# Shaping a minibinder against phosphoribosyl-AMP cyclohydrolase

How does a small helical protein hold on to a surface that mixes greasy side chains with charges and hydroxyl groups? Nonpolar groups favor burial, while polar groups need partners to replace the water they lose. This is the problem posed by a site of strands and loops on bacterial phosphoribosyl-AMP cyclohydrolase.

The target sequence: MTITEKELAEARINWGKGLIDISSSYDQDGINKVNSLASGILDKLYGFEFGPILFKPTLSGGIQTFRTDKEGTLSYFIGQNSKYSSDTGFALKSWRESNSETSSVFVENDIAMWMGWVSLTNKDGDVVKVDKSWGYKRNKDGILKIVLHHSSLPYRTT

The starting minibinder, 84 residues long: RKVVSPDLTQDELDNAADVMVGAVQAFGYDAPLAVIVDHAQLWLRVSGFDVSEERAAEYIRVLRENRDLDQNELEAALKRKIRQ

Co-folded model of the target and the binder:
């Protein structure tokens, strides 16, 4: 079935809610509960069931820039994995609000690619804005799963 | 927020250093220093840390001078500077 803009908007909202839920859980209960919560949230959002995903988040670099499995993705969001010693846990930064603005969308049947901006606000009102691309695939249950996640800092020279 | 200083716990030091290295590498070593400093300050702030412009510039210079080290050695160089 062809992916709709409403479904894409819901997928972006669900991603933001997932990030905020992890942040809130960490702030309230510390790291001990976060692993299982984050693991479950990532399974719902990302298409690990299809095999490798294409994951390049904002704060990854060096030989570990690109990740393709759940372990590397989970480590980026919550850290605590010595295999990825530079991961500090992007989801542990007290995020409270997530908003997106669409630049362009490509849809072909059960595949869609979205690009735009994502703005994240922490509990102190600090805002960061990133350039984002998400690729989605519909699974056998009709749920959109992220199969490509690319995020970068905005270009600037001044 | 906790000031980036020699007094950080080991966990705080590791976190602050990883954030600075990640932010600089994502933005680029060769961007103007003031731009890199603003960027590092922003990502440290969202990570729970404050750092002065002057101190951030010192830390960014360490990263630039040591950019060819492997990731662990680069982080260690920065952590040593913060501890001073």
């Amino acid at each position: 079935m062809t992916i709709t803009e409403k479904e894409l908007a819901e997928a972006r909202i669900n991603w933001g809610k997932g990030l905020i839920d992890i942040s809130s859980s960490y702030d309230q209960d510390g790291i001990n509960k976060v692993n299982s919560l984050a693991s479950g949230i990532l399974d719902k959002l990302y298409g690990f069931e299809f095999g490798p995903i294409l994951f390049k988040p904002t704060l990854s670099g060096g030989i570990q820039t690109f990740r393709t499995d759940k372990e590397g993705t989970l480590s980026y969001f919550i850290g605590q994995n010595s295999k990825y010693s530079s991961d500090t846990g992007f989801a542990l930064k007290s995020w409270r609000e997530s908003n997106s603005e669409t630049s362009s969308v490509f849809v072909e049947n059960d595949i869609a690619m979205w690009m735009g901006w994502v703005s994240l606000t922490n509990k102190d009102g600090d805002v960061v804005k990133v350039d984002k691309s998400w690729g989605y695939k519909r699974n056998k249950d009709g749920i959109l799963k992220i199969v490509l996640h690319h995020s970068s800092l905005p270009y600037r020279t001044t | 927020r906790k000031v980036v200083s020699p007094d950080l716990t080991q966990d705080e030091l590791d976190n602050a250093a990883d954030v600075m290295v990640g932010a600089v590498q994502a933005f680029g070593y060769d961007a103007p220093l003031a731009v890199i400093v603003d960027h590092a300050q922003l990502w440290l702030r969202v990570s729970g840390f404050d750092v002065s412009e002057e101190r951030a510039a010192e830390y960014i210079r360490v990263l630039r001078e040591n950019r060819d080290l492997d990731q662990n050695e680069l982080e260690a160089a920065l952590k040593r500077k913060i501890r001073q």

Every structure and outcome here is computed, and none has been confirmed by experiment. Each mutant is compared with the parent sequence, meaning the best design up to that point.

## V46A

What happens when Val46, on the binder's helix 2, shrinks to alanine?

Prediction: The modelled interface deteriorates. Valine rests against the target's Trp95, whereas the alanine mutant cannot be placed reliably. A lone methyl group probably covers too little of the aromatic ring, and Val46 stays.

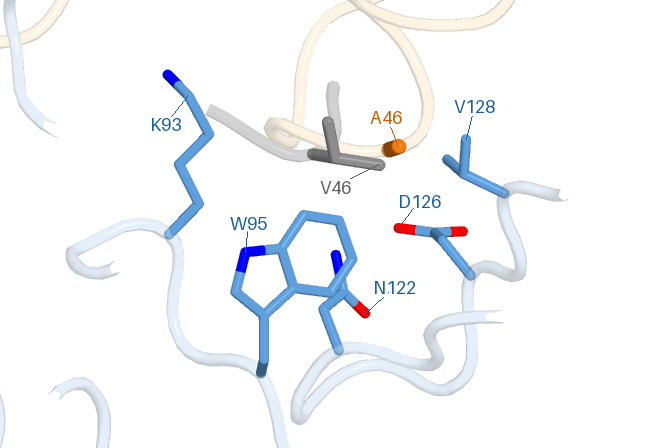
V46A near target Trp95 and Val128, with the old side chain gray, the new one orange and target residues blue. Each close-up shows one of several predicted models, with close polar atoms joined by dashes; the description keeps to bonds found in a majority of the models.

## V46L

How does the larger leucine fare at the same position?

Prediction: The modelled interaction gets weaker. No dependable arrangement replaces valine's contact with target Trp95. Since smaller and larger side chains both lose ground, the site seems to suit valine's size and branching, so the parent sequence stands.

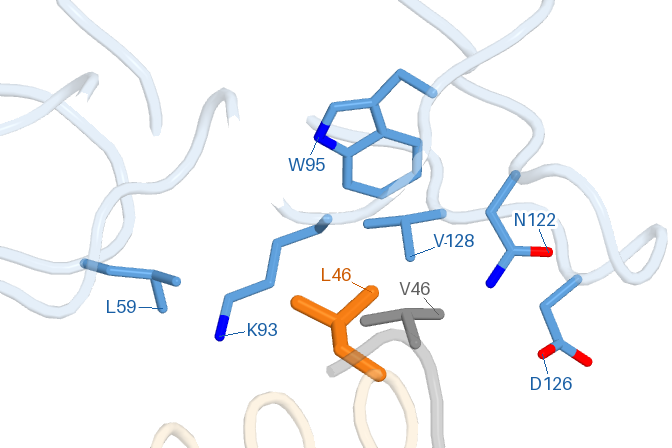
V46L beside target Leu59, Trp95 and Val128.

## F27E

Can glutamate take the place of Phe27 on the binder's helix 1?

Prediction: The modelled interface deteriorates sharply. Phenylalanine lies against target Leu153 and Arg156, and the mutant has no convincing placement. Glutamate could in principle pair with arginine, but the cost of holding a charge beside leucine may dominate. The replacement is dropped.

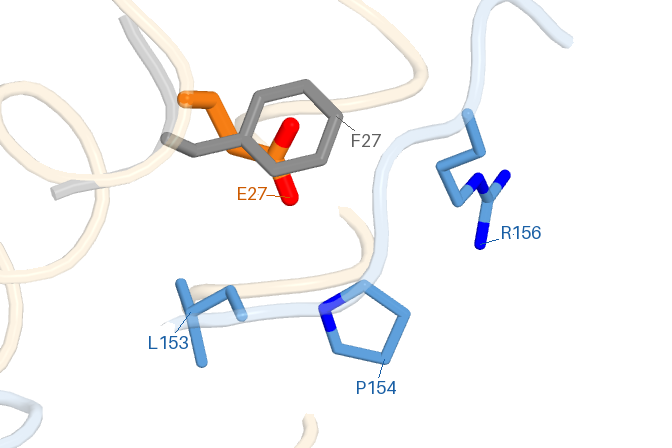
F27E laid onto the parent's pose, near target Leu153, Pro154 and Arg156.

## W43I

What if Trp43, on the binder's helix 2, becomes isoleucine?

Prediction: The modelled interaction gets much weaker. Tryptophan spans the target's Thr58, Leu59, Phe90, Val128 and Leu153; with isoleucine, the binder's position becomes uncertain. Isoleucine is hydrophobic, but probably too small to cover this patch, and it is not kept.

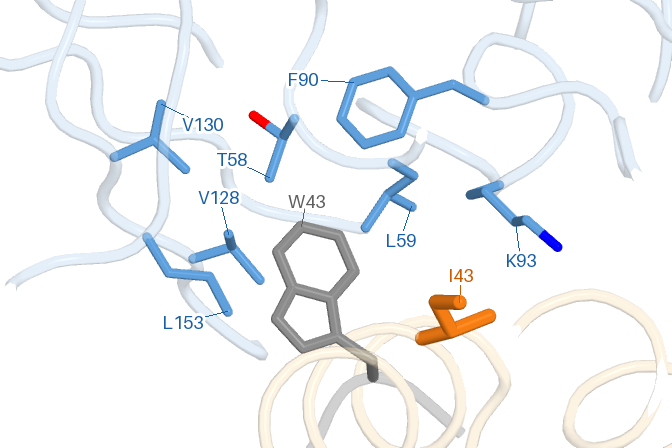
W43I among target Thr58, Leu59, Phe90, Val128 and Leu153.

## W43V

Does valine behave differently at binder position 43?

Prediction: Again the modelled interface deteriorates greatly. Tryptophan's broad contact gives way to a complex too uncertain to interpret. Valine is smaller still than isoleucine and presumably shares its lack of reach, so Trp43 remains.

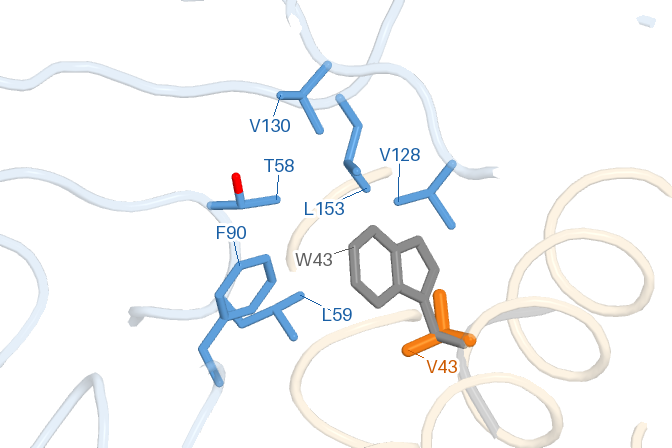
W43V laid onto the parent's pose, near target Leu59, Phe90, Val128 and Leu153.

## G22R

What does arginine do in place of Gly22 on the binder's helix 1?

Prediction: The modelled interaction is about as strong as before. Glycine only grazes target Leu59, while arginine lies against Leu59 and Ser60 and hydrogen-bonds to the Ser60 backbone. However, the binder shifts: its Asp18 loses packing with target Ser86 and Thr88, and its Phe27 with target Leu153. Gains and losses appear to cancel, and Gly22 stays.

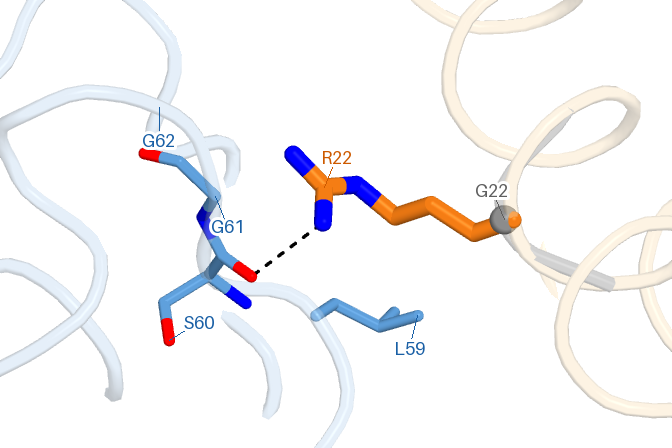
G22R near target Leu59 and Ser60, with the old binder laid onto the new pose.

## P32I

How does the complex respond when Pro32, in a binder loop, becomes isoleucine?

Prediction: The modelled interaction gets far weaker. Proline hardly meets target Thr157, yet the mutant cannot be positioned with confidence, so direct contacts do not explain the loss. Proline restricts the backbone and may shape the loop leading into helix 2. It is retained.

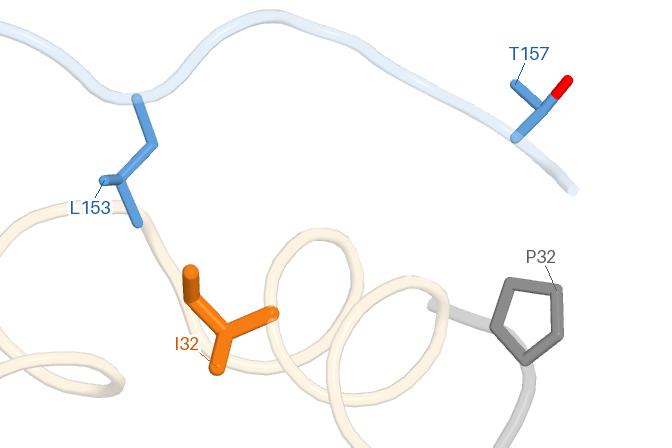
P32I laid onto the parent's pose, near target Leu153 and Thr157.

## D38E

Does it matter if Asp38, on the binder's helix 2, lengthens to glutamate?

Prediction: The modelled interface improves. Both acids form a salt bridge with target Arg156, and the mutant adds a hydrogen bond from the backbone of binder Val46 to target Asn122. The extra methylene may let the helix settle while preserving the charge pair. D38E joins the parent sequence.

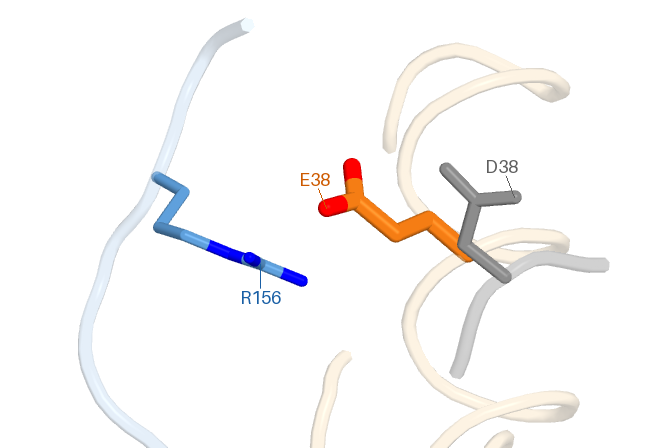
D38E beside target Arg156.

## W43M

Can the long, flexible methionine stand in for the binder's Trp43?

Prediction: The modelled interface deteriorates severely. In the current parent, tryptophan reaches target Val130 as well as its earlier partners, while methionine yields no trustworthy arrangement. Together with isoleucine and valine, this suggests that the patch needs the broad, flat ring. Trp43 is kept.

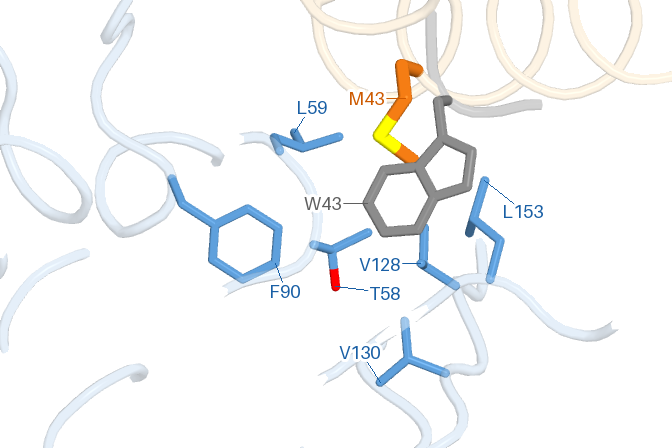
W43M among target Leu59, Phe90, Val128, Val130 and Leu153.

## E75R

What follows from reversing the charge of Glu75 on the binder's helix 4?

Prediction: The modelled interaction gets weaker. Glutamate touches and hydrogen-bonds to target Ser86; arginine keeps a hydrogen bond there but leans on Ser85. Elsewhere, binder Asn15 and Val46 lose their hydrogen bonds to target Thr88 and Asn122, respectively, and binder Trp43 loses target Val130. The longer side chain may disturb the wider fit, so Glu75 stays.

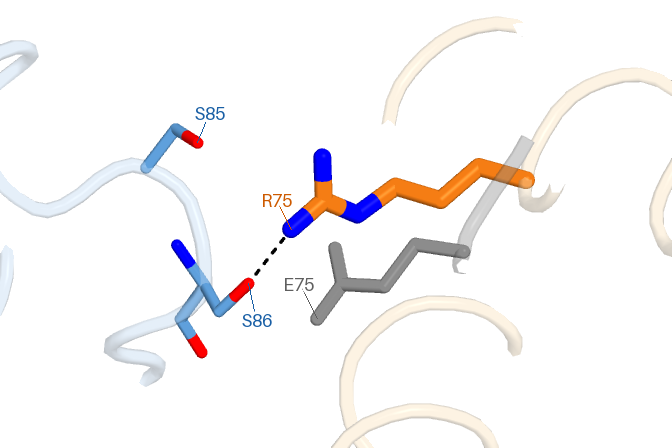
E75R beside target Ser85 and Ser86.

## F27A

What happens when the binder's Phe27 is cut back to alanine?

Prediction: The modelled interface improves greatly. The ring's packing against target Leu153 and Arg156 dwindles to a faint touch on Leu153, so the contacts alone do not explain the gain. Perhaps phenylalanine crowds this spot and glutamate brings an unwelcome charge, while alanine does neither. F27A is carried forward with D38E.

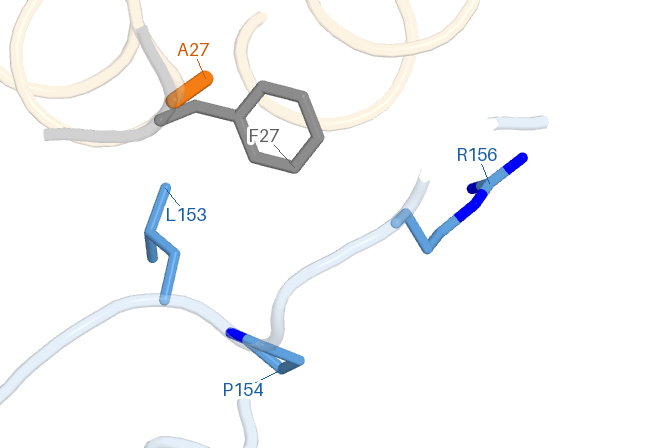
F27A near target Leu153, Pro154 and Arg156.

## R1E

What is the effect of turning Arg1, at the binder's amino terminus, into glutamate?

Prediction: The modelled interaction gets much weaker. Arginine forms a salt bridge with target Asp126, whereas glutamate finds no lasting partner. Hydrogen bonds from binder Val46 to target Asn122 and from binder Asn72 to target Ser85 also disappear. Repulsion from the target's Asp124 and Asp126 is a plausible cause, and Arg1 remains.

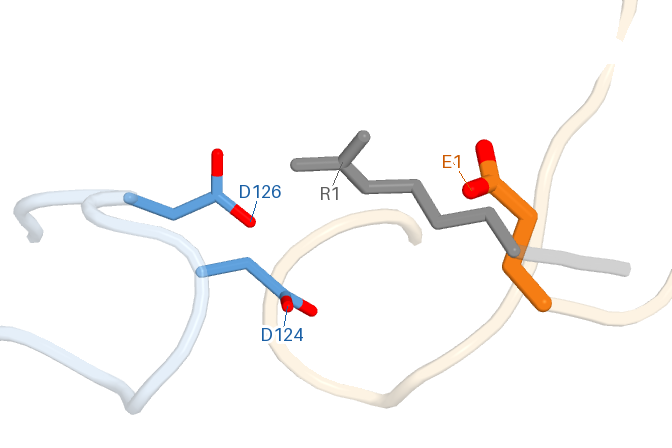
R1E near target Asp124 and Asp126.

## A23V

How does valine compare with Ala23 on the binder's helix 1?

Prediction: The modelled interaction gets stronger. Either residue only brushes target Leu59 and Leu153, but binder Asn15 gains packing against target Thr88. The added nonpolar bulk may adjust how helix 1 sits, making the benefit indirect. A23V enters the parent sequence.

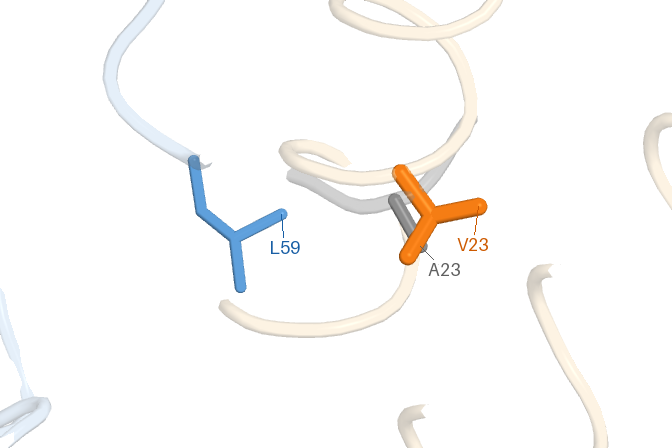
A23V beside target Leu59.

## H39M

What if methionine replaces His39 on the binder's helix 2?

Prediction: The modelled interface holds about level. Histidine rests on target Leu153, and methionine keeps that contact while also reaching Arg156. Either seems able to cover the leucine, and the added contact brings no clear advantage. The parent sequence keeps His39.

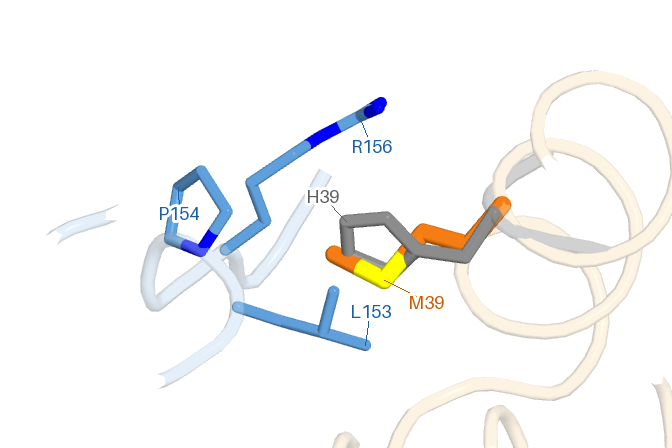
H39M near target Leu153, Pro154 and Arg156.

## D18G

What comes of replacing Asp18, on the binder's helix 1, with glycine?

Prediction: The strength of the modelled interaction is essentially unchanged. Aspartate sits against target Thr88 and hydrogen-bonds to its side chain and backbone, while glycine scarcely reaches Ser86 and Thr88. Binder Asn15 also loses its hold on Thr88. These polar contacts may do little more than repay the cost of displacing water. Asp18 stays.

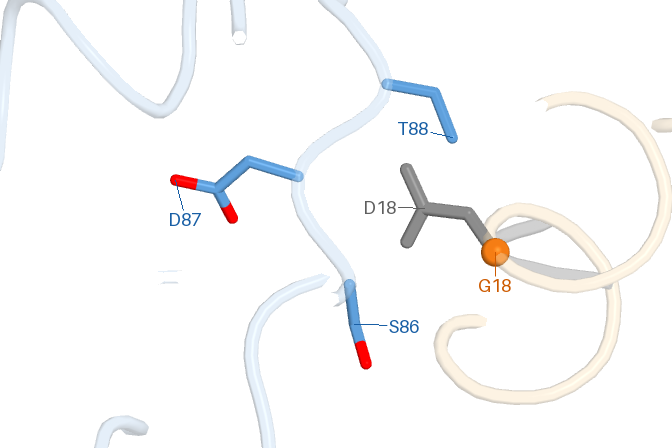
D18G near target Ser86, Asp87 and Thr88.

## The design with A23V+F27A+D38E

The best design overall carries A23V+F27A+D38E. Its modelled interface is greatly improved over the start and is predicted with confidence.

Its sequence: RKVVSPDLTQDELDNAADVMVGVVQAAGYDAPLAVIVEHAQLWLRVSGFDVSEERAAEYIRVLRENRDLDQNELEAALKRKIRQ

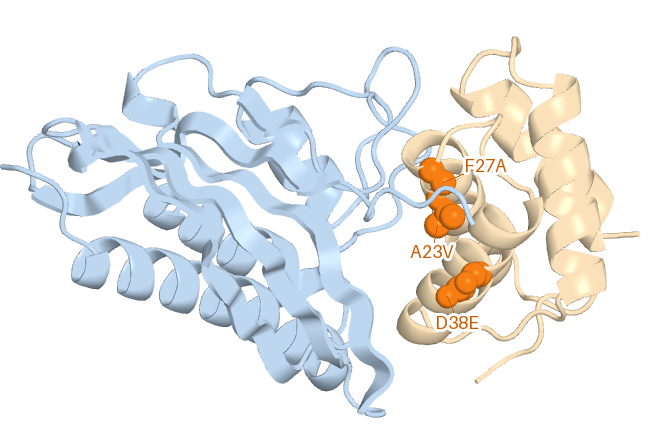
The final complex, with the target pale blue, the binder pale orange and the side chains of A23V+F27A+D38E as orange spheres.

So what does this target want from a binder? The predictions favor a nonpolar center on helix 2. Binder Trp43 spreads its ring across the target patch around Leu59, Phe90 and Val128, and binder Val46 fits against target Trp95. Alongside them, binder Leu42 covers target Val128, and histidine or methionine at position 39 covers target Leu153.

Around that center, they favor complementary charges: binder Arg1 and Arg45 pair with target Asp126, and glutamate is preferred to aspartate at position 38, opposite target Arg156. On helix 1, modest nonpolar side chains do best, with valine at 23 and alanine at 27, while the hydrogen bonds of binder Asp18 appear dispensable.

The predictions disfavor aliphatic side chains at binder position 43, alanine or leucine at 46, phenylalanine or glutamate at 27, charge reversal at 1 or 75, and isoleucine in place of Pro32. Extra contacts alone do not ensure a stronger modelled interaction, so each replacement is best judged by how the whole binder sits afterward.